# A helical minibinder for a Burkholderiales PIN domain protein

The starting design is an 88-residue minibinder that rests its second and third helices against a PIN domain-containing protein from Burkholderiales. Every structure and effect described here comes from computer prediction rather than measurement.

Target sequence: MAGSSRYTAILDANVLYPQLLRDTLLSLAVERLYHARWSVTIHDEWTRNLAKDRPDLAAKLPAVIALMNASVPDCLVTNYEQLANNIELPDADDRHVVAAAIVGHADAIVTFNTKDFPEAVLQPYGIEVQHPDEFVMNQLQLQKISALSAIKKMRSRWTNPVRPAEELIAAFEKRGLPLTADLLREALTLI

Starting design: MTYEEVAEWIEELIKKYKDLIKELEENGFESTYVYRRAKKFLQILYNARADLNSGPKSKDDLEFFEWLLGNIEHAYEVLRREIERLKQ

Co-folded model of the target and the binder:
């Protein structure tokens, strides 16, 4: 699968928690623009937090996890837990993410919380840390037609009502992805 | 969508995935990620059908089903392309 081995990214729980970004990252991965990976620990973290903040969604989260795991080939990283104990980070609760990235042979960790993943810790492993805005922007620049098509398909699934492209762009800005929003605005008629 | 439209869409997708799985089996592709993913999507559809039939569904519940089924349908399109690559 030519696209699935080109660039592997571990998706941190905080980029999976917000629905817009989760749907965007999933839609790009389904089209094989990158190889998304995650772990059961990452899934447990974002779903536990979302279920606490939105108890009305809790019953739906197993189906969301099942969809995500079925949609992306080779997405689950296992056997990372013991390695996590040997990793030093500002927040010990993030060690499992770095361990999963190492075991999963990831090129990047995608996270809003880039300061918790210092370059000095990750550089020896060849792992870079990317803010989700930078990551999605890079996908749009490298594989523009396929990435725009994936985002158009994602928007068409918003069914009450189908949101105009302008609302999607505004949603990206509100969620802290202004560079992505700017690129989508330039391609407004294609999404 | 109405409750009835969601129910029909689930049945249509179940049929599509059953046909896809049968085609994969007929071509000897049972050891592929495509086959395993197709089987997982079929299970998700069975669970969705059971959930839809388990009691009253609000407008928000139906919207969730629409989102779920839209993603499963898109995945079907991707899997169809992958079968064609496997046949090459």
């Amino acid at each position: 699968m030519a696209g699935s081995s080109r660039y592997t990214a571990i998706l941190d729980a905080n980029v999976l928690y917000p629905q817009l970004l989760r749907d965007t990252l999933l839609s790009l991965a389904v089209e094989r623009l990158y190889h998304a990976r995650w772990s059961v620990t990452i899934h447990d973290e974002w779903t536990r937090n979302l279920a606490k903040d939105r108890p009305d969604l809790a019953a739906k989260l197993p189906a969301v996890i099942a969809l995500m795991n079925a949609s992306v080939p080779d997405c689950l990283v296992t056997n990372y837990e013991q390695l996590a104990n040997n990793i030093e980070l500002p927040d010990a609760d993030d060690r499992h993410v770095v361990a999963a990235a190492i075991v999963g042979h990831a090129d990047a960790i995608v996270t809003f919380n880039t300061k918790d993943f210092p370059e000095a810790v990750l550089q020896p492993y060849g792992i870079e840390v990317q803010h989700p805005d930078e990551f999605v922007m890079n996908q749009l620049q490298l594989q523009k037609i396929s990435a725009l098509s994936a985002i158009k398909k994602m928007r068409s699934r918003w069914t009450n009502p189908v949101r105009p492209a302008e609302e999607l762009i505004a949603a990206f800005e509100k969620r802290g992805l202004p560079l992505t929003a700017d690129l989508l605005r330039e391609a407004l008629t294609l999404i | 969508m109405t409750y009835e439209e969601v129910a029909e869409w689930i049945e249509e997708l179940i049929k599509k995935y059953k046909d896809l799985i049968k085609e994969l089996e007929e071509n000897g592709f049972e050891s592929t990620y495509v086959y395993r993913r197709a089987k997982k999507f079929l299970q998700i559809l069975y669970n969705a059908r059971a959930d839809l039939n388990s009691g009253p569904k609000s407008k928000d519940d139906l919207e969730f089903f629409e989102w779920l089924l839209g993603n499963i349908e898109h995945a079907y399109e991707v899997l169809r392309r992958e079968i064609e690559r496997l046949k090459q």

On binder helix 2, Y33, R37, K40, F41 and I44 lie along the target stretch from A66 to P73. Helix 3 brings F64, W67, L68 and N71 to the surface around target V64 and L67, with W67 hydrogen bonding to target D23. Farther along, binder H74, R81 and E82 meet the patch formed by target V30, E31 and R32.

Each design is made from the best one so far, called the reference, and compared with it. All changes are in the binder.

## Along helix 3

The first design is L68M/V78W. Binder L68 rests on target L67, while V78 only grazes target V30 and E31. With both changes made, would you expect a stronger or weaker binder?

Much weaker, in the prediction, so the starting design stays the reference. W78 lies against target V30, E31 and R32 and hydrogen bonds to the V30 backbone, but M68 hardly reaches target L67, and binder K40 leaves target A70. Looser packing at 68 or awkward bulk at 78 could be responsible; this design cannot separate them.

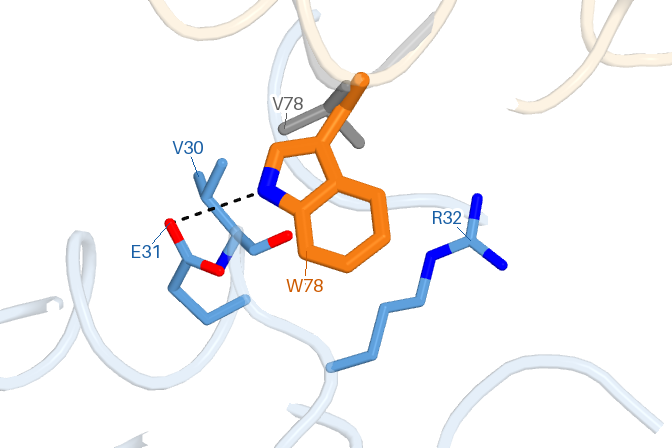
V78W beside target V30, E31 and R32, with the old side chain gray, the new one orange and target residues blue. Here and below, any dashes link polar atoms that lie close in one sampled model; some don't hold up in repeat predictions, and the text doesn't count them.

Binder N71 touches target L67 and R157 and hydrogen bonds to the arginine. Weaker or stronger: the binder with N71D?

Weaker, as modelled, and the change is dropped. D71 keeps the contact with target L67 and forms a salt bridge with R157, but it also sits near target D23. Repulsion between the two acids, and the cost of holding a charge against a leucine, probably outweigh the new bridge.

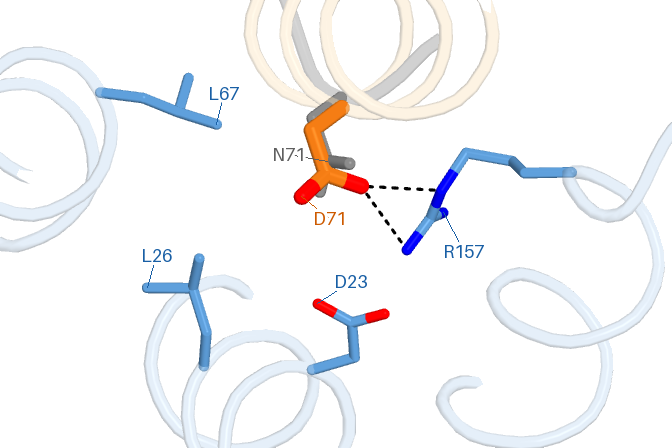
N71D among target D23, L26, L67 and R157.

Binder R81 forms a salt bridge with target E31. Does R81H make this a better or a worse binder?

Neither; predicted binding stays comparable, and the reference keeps its arginine. H81 has no lasting contact with the target. Binder E66 also loses its hydrogen bond to target T159, and H74 its packing against target E31. The bridge from position 81 seems to contribute little.

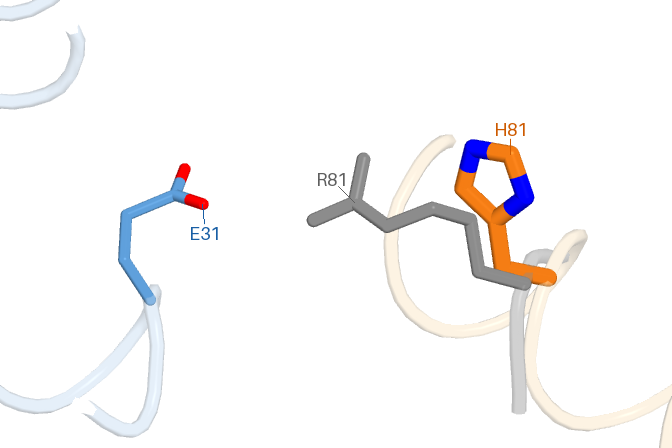
R81H shown with target E31.

Binder L68 has one packing partner, target L67. Would you expect the L68F variant to bind less or more avidly than the reference?

More avidly, by prediction, and it becomes the reference. F68 holds on to target L67 and extends to A63, although binder K40 slips off target A70. The broad aromatic ring likely covers this nonpolar face of the target helix more fully than leucine does.

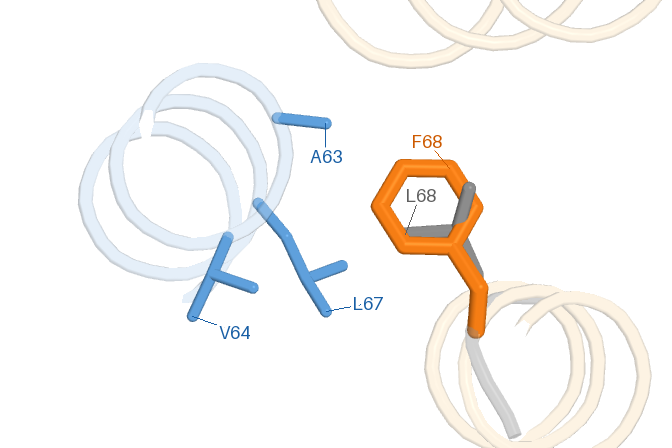
L68F with target A63, V64 and L67.

One helical turn away, binder F64 lies against target K60 and V64. Would F64I be a step backward?

Yes, predicted binding worsens sharply, and F64 stays. The variant cannot be placed on the target with confidence, so there are no new contacts to interpret. Isoleucine is hydrophobic too, but it is shorter and branches near the backbone, so it may be unable to fill the space the flat ring occupies.

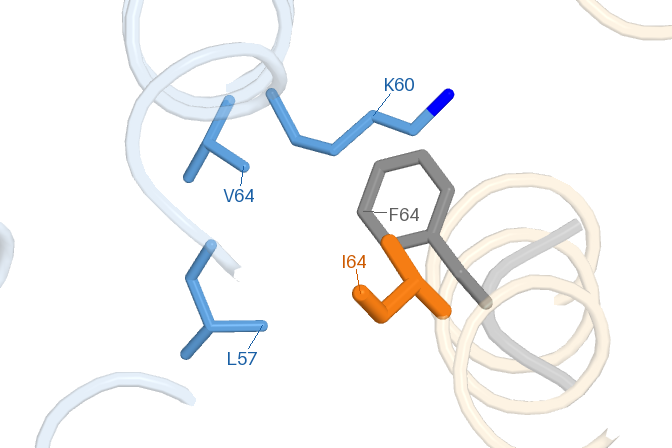
F64I with target L57, K60 and V64.

In the reference, binder N71 still sits against target L67 and R157. True or false: N71M would cost the binder some of its binding.

False; it is predicted to gain binding, and N71M joins L68F in the reference. M71 keeps both neighbours and reaches target L26, while binder F41 and I72 now also touch target L67. Together with the aspartate result, this suggests a mostly hydrophobic site that suits a flexible, uncharged side chain despite the charges nearby.

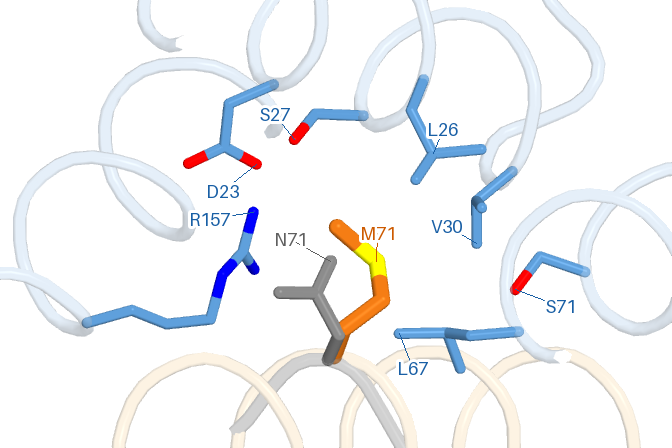
N71M among target D23, L26, S27, V30, L67, S71 and R157.

## Around the rim of the interface

Binder F41 contacts target L67, A70 and S71, while D61, initially in a salt bridge with target K60, now only brushes it. If F41W/D61Q were made, would you call the result a stronger or weaker binder?

Weaker, as computed, so neither change is kept. W41 meets the same target residues, Q61 remains at the fringe of target K60, and binder I72 loses touch with target L67. The larger ring may disturb nearby packing, but removing a negative charge near the lysine could also matter.

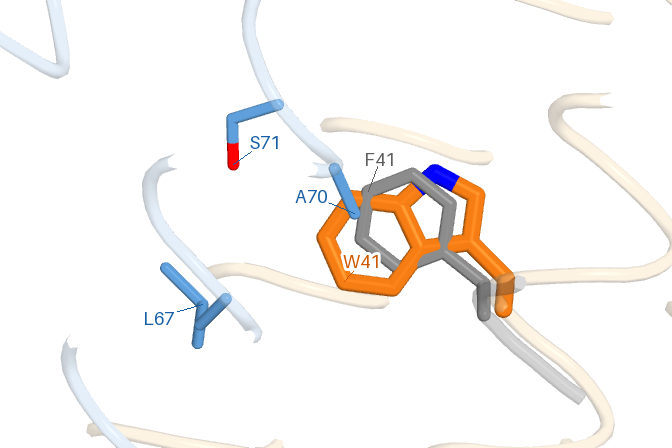
F41W beside target L67, A70 and S71.

The next change, D61W, affects only the aspartate that brushes target K60. Is this binder weaker or stronger?

Weaker, the prediction says, and D61 remains. W61 settles against target A59 and K60, so the added contact does not explain the result. Both designs that replace D61 fare worse, which would fit a useful attraction between the acid and the lysine, though it does not prove one.

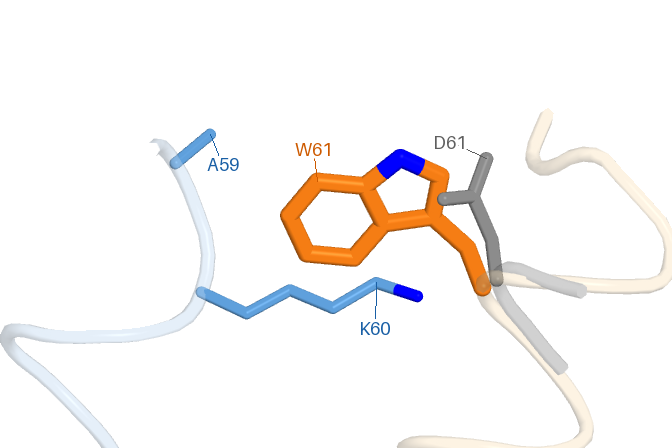
D61W next to target A59 and K60.

Binder E63 has no persistent partner in the reference, and E82 forms a salt bridge with target R32. Can you judge whether E63D/E82D gives a better or a worse binder?

Neither; its computed binding is comparable, and the reference stands. D63 is also unpartnered, and D82 keeps the bridge. Binder K40 regains target A70 as F41 loses target L67. The long, flexible target arginine can presumably accommodate a shorter acid.

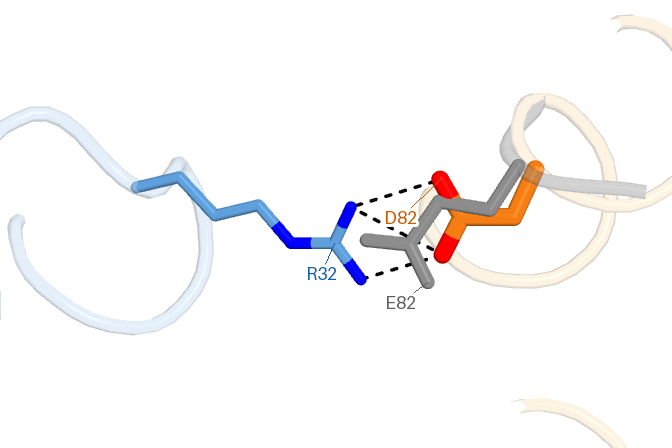
E82D shown with target R32.

Binder G70 lies just within reach of target R157, while R81 pairs with target E31 close to the positive target K153. Does the G70Q/R81E variant bind less or more avidly than the reference?

Less avidly, as modelled, and both changes are set aside. Q70 leans on target R157 and hydrogen bonds to its backbone, but E81 finds no regular partner. Binder Y33 loses target P73, F41 loses target L67, and R85 comes near the like charge of target R32. Since R81H gave up the salt bridge at no clear cost, that loss alone is an unlikely explanation. Repulsion from target E31 or a disturbance caused by the glutamine are both possible.

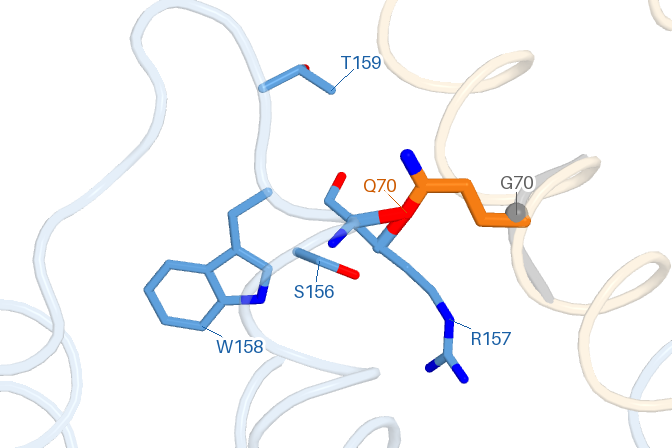
G70Q alongside target S156, R157, W158 and T159.

## Helix 2 and the surface near target S71

Binder V34 sits on helix 2 and makes no sustained contact with the target. Would V34A set the binder back?

No, the prediction is more like standing still, and V34 is retained. A34 does not engage the target either, although neighbouring Y33 loses its contact with target P73. The valine apparently does little for the interface.

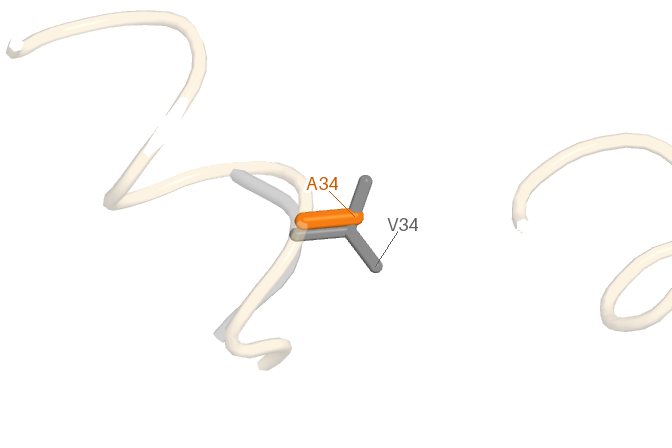
V34A, with no target residue close enough to be drawn.

Binder R37 hydrogen bonds to the backbone of target A70 and S71 and touches P73, but lies near the positive target R32. On helix 3, A75 scarcely reaches target V30. True or false: R37S/A75V would give up some binding.

False; predicted binding improves, and both changes enter the reference. S37 keeps a hydrogen bond to the target A70 backbone, and V75 fits against target V30 and S71. Binder K40 returns to target A70, while F41 and W67 lose target L67. Relief of charge repulsion and fuller hydrophobic packing are both plausible reasons, and neither change can be credited alone.

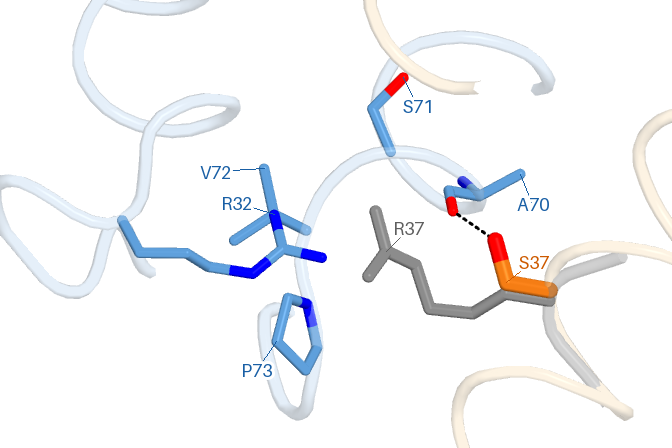
R37S with target R32, A70, S71, V72 and P73.

## The target stretch from K60 to P73

Binder F64 still rests on target K60 and V64. If F64D were made, would you expect a stronger or weaker binder?

Far weaker, by prediction, and the reference is unchanged. As with isoleucine, no reliable bound arrangement emerges. An acid might in principle pair with the target lysine, but the two results suggest that this site needs a broad nonpolar surface against the valine and the lysine's carbon chain.

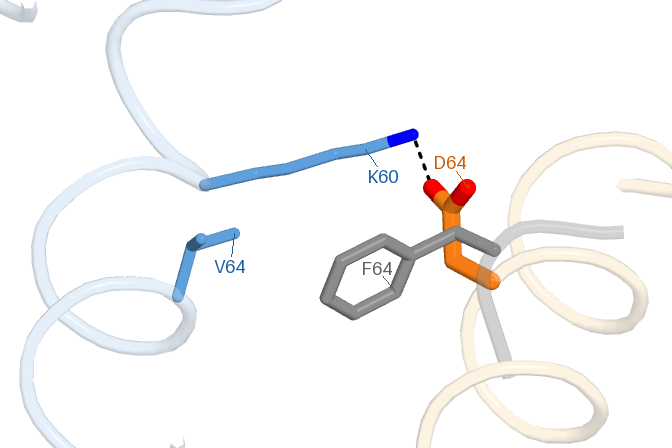
F64D with target K60 and V64.

Binder D51, on helix 2, has no regular target partner, whereas F68 spans target A63 and L67. Weaker or stronger: the binder with D51E/F68M?

Weaker, as computed, so the pair is not carried forward. E51 remains free of the target, and M68 touches only target L67. Binder F41 and W67 pick up target L67 and F64 picks up target A63, but S37 loses its hydrogen bond and I44 leaves target A66. Loss of the ring is a plausible cause, although this design does not isolate it.

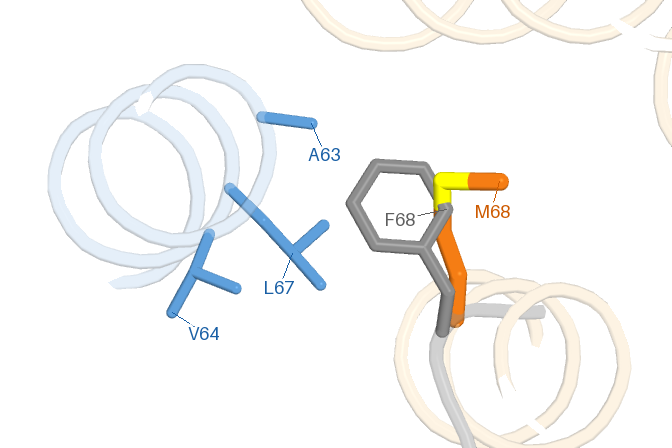
F68M beside target A63, V64 and L67.

Binder Y33 now hydrogen bonds to the backbone of target A70 and lies against the target loop residues V72 and P73. Does Y33S turn this into a better or a worse binder?

A much worse binder, in the prediction, and the tyrosine stays. S33 makes no lasting contact, and the binder shifts on the target. Binder F41 trades target S71 for A66 and L67, I44 gains target A63, and S37 and K40 both let go of target A70. Serine has a hydroxyl but lacks the reach and the ring with which tyrosine probably anchors this end of helix 2.

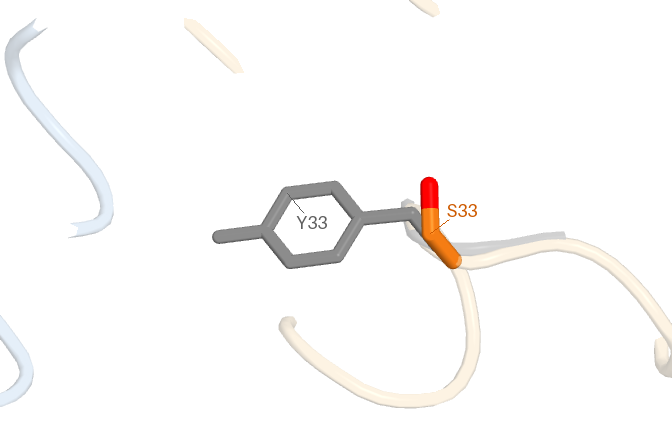
Y33S, with the old binder laid onto the new pose and no target residue close enough to be drawn.

F68A leaves a methyl group in place of the ring that covers target A63 and L67. Would this variant bind less or more avidly than the reference?

Less avidly, as predicted, so F68 is kept. A68 only skims target L67. The surrounding contacts rearrange as they do with D51E/F68M, including the loss of the S37 hydrogen bond and of I44's contact with target A66. This single change supports the inference that the ring both covers the target helix and helps seat binder helix 2.

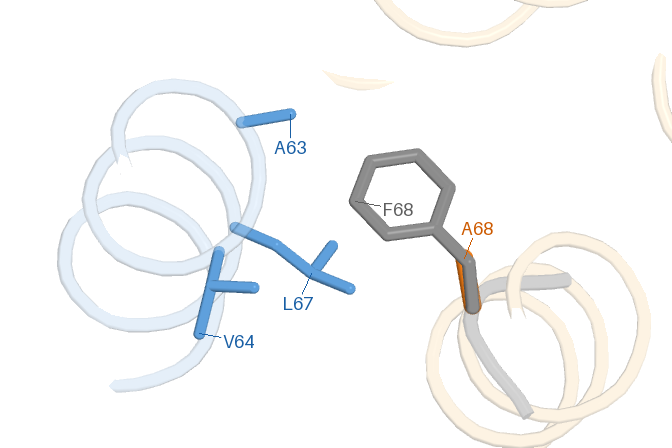
F68A with target A63, V64 and L67.

## The whole interface

The best design overall carries R37S/L68F/N71M/A75V. It is predicted to bind far better than the starting design, and its interface is modelled with confidence.

Final design: MTYEEVAEWIEELIKKYKDLIKELEENGFESTYVYRSAKKFLQILYNARADLNSGPKSKDDLEFFEWFLGMIEHVYEVLRREIERLKQ

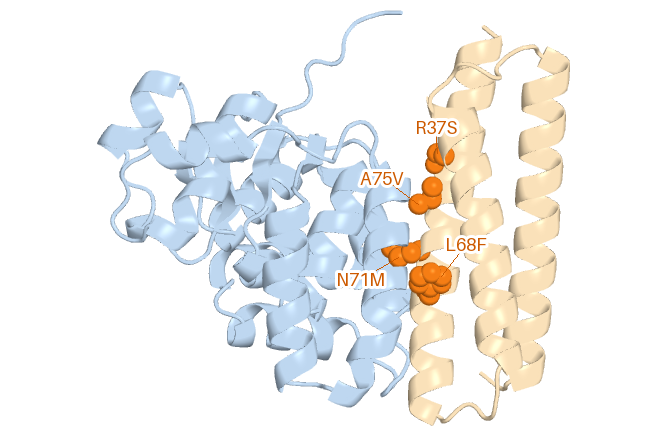
The whole final complex, with the target pale blue, the binder pale orange and the side chains that differ from the start as orange spheres.

The predictions favor aromatic side chains at three binder positions: F64 against target K60 and V64, F68 across target A63 and L67, and Y33 on target V72 and P73. At 71 they favor methionine, which reaches target L26, V30, L67 and R157, over asparagine or aspartate. They also favor, as a pair, a small polar residue at 37 and a compact hydrophobic one at 75.

Polar contacts surround this core. Binder W67 hydrogen bonds to target D23, E66 to target T159 and H74 to target E31, and E77 pairs with target K153, though no design tests these positions. The salt bridge from 81 appears dispensable, and the one from 82 tolerates a shorter acid.

The predictions argue against removing the rings at 33, 64 and 68, placing an acid at 71 near target D23, or putting tryptophan at 61. Extra contacts at the rim do not by themselves bring a predicted gain. The favored binder covers the target's nonpolar surface closely and keeps like charges apart.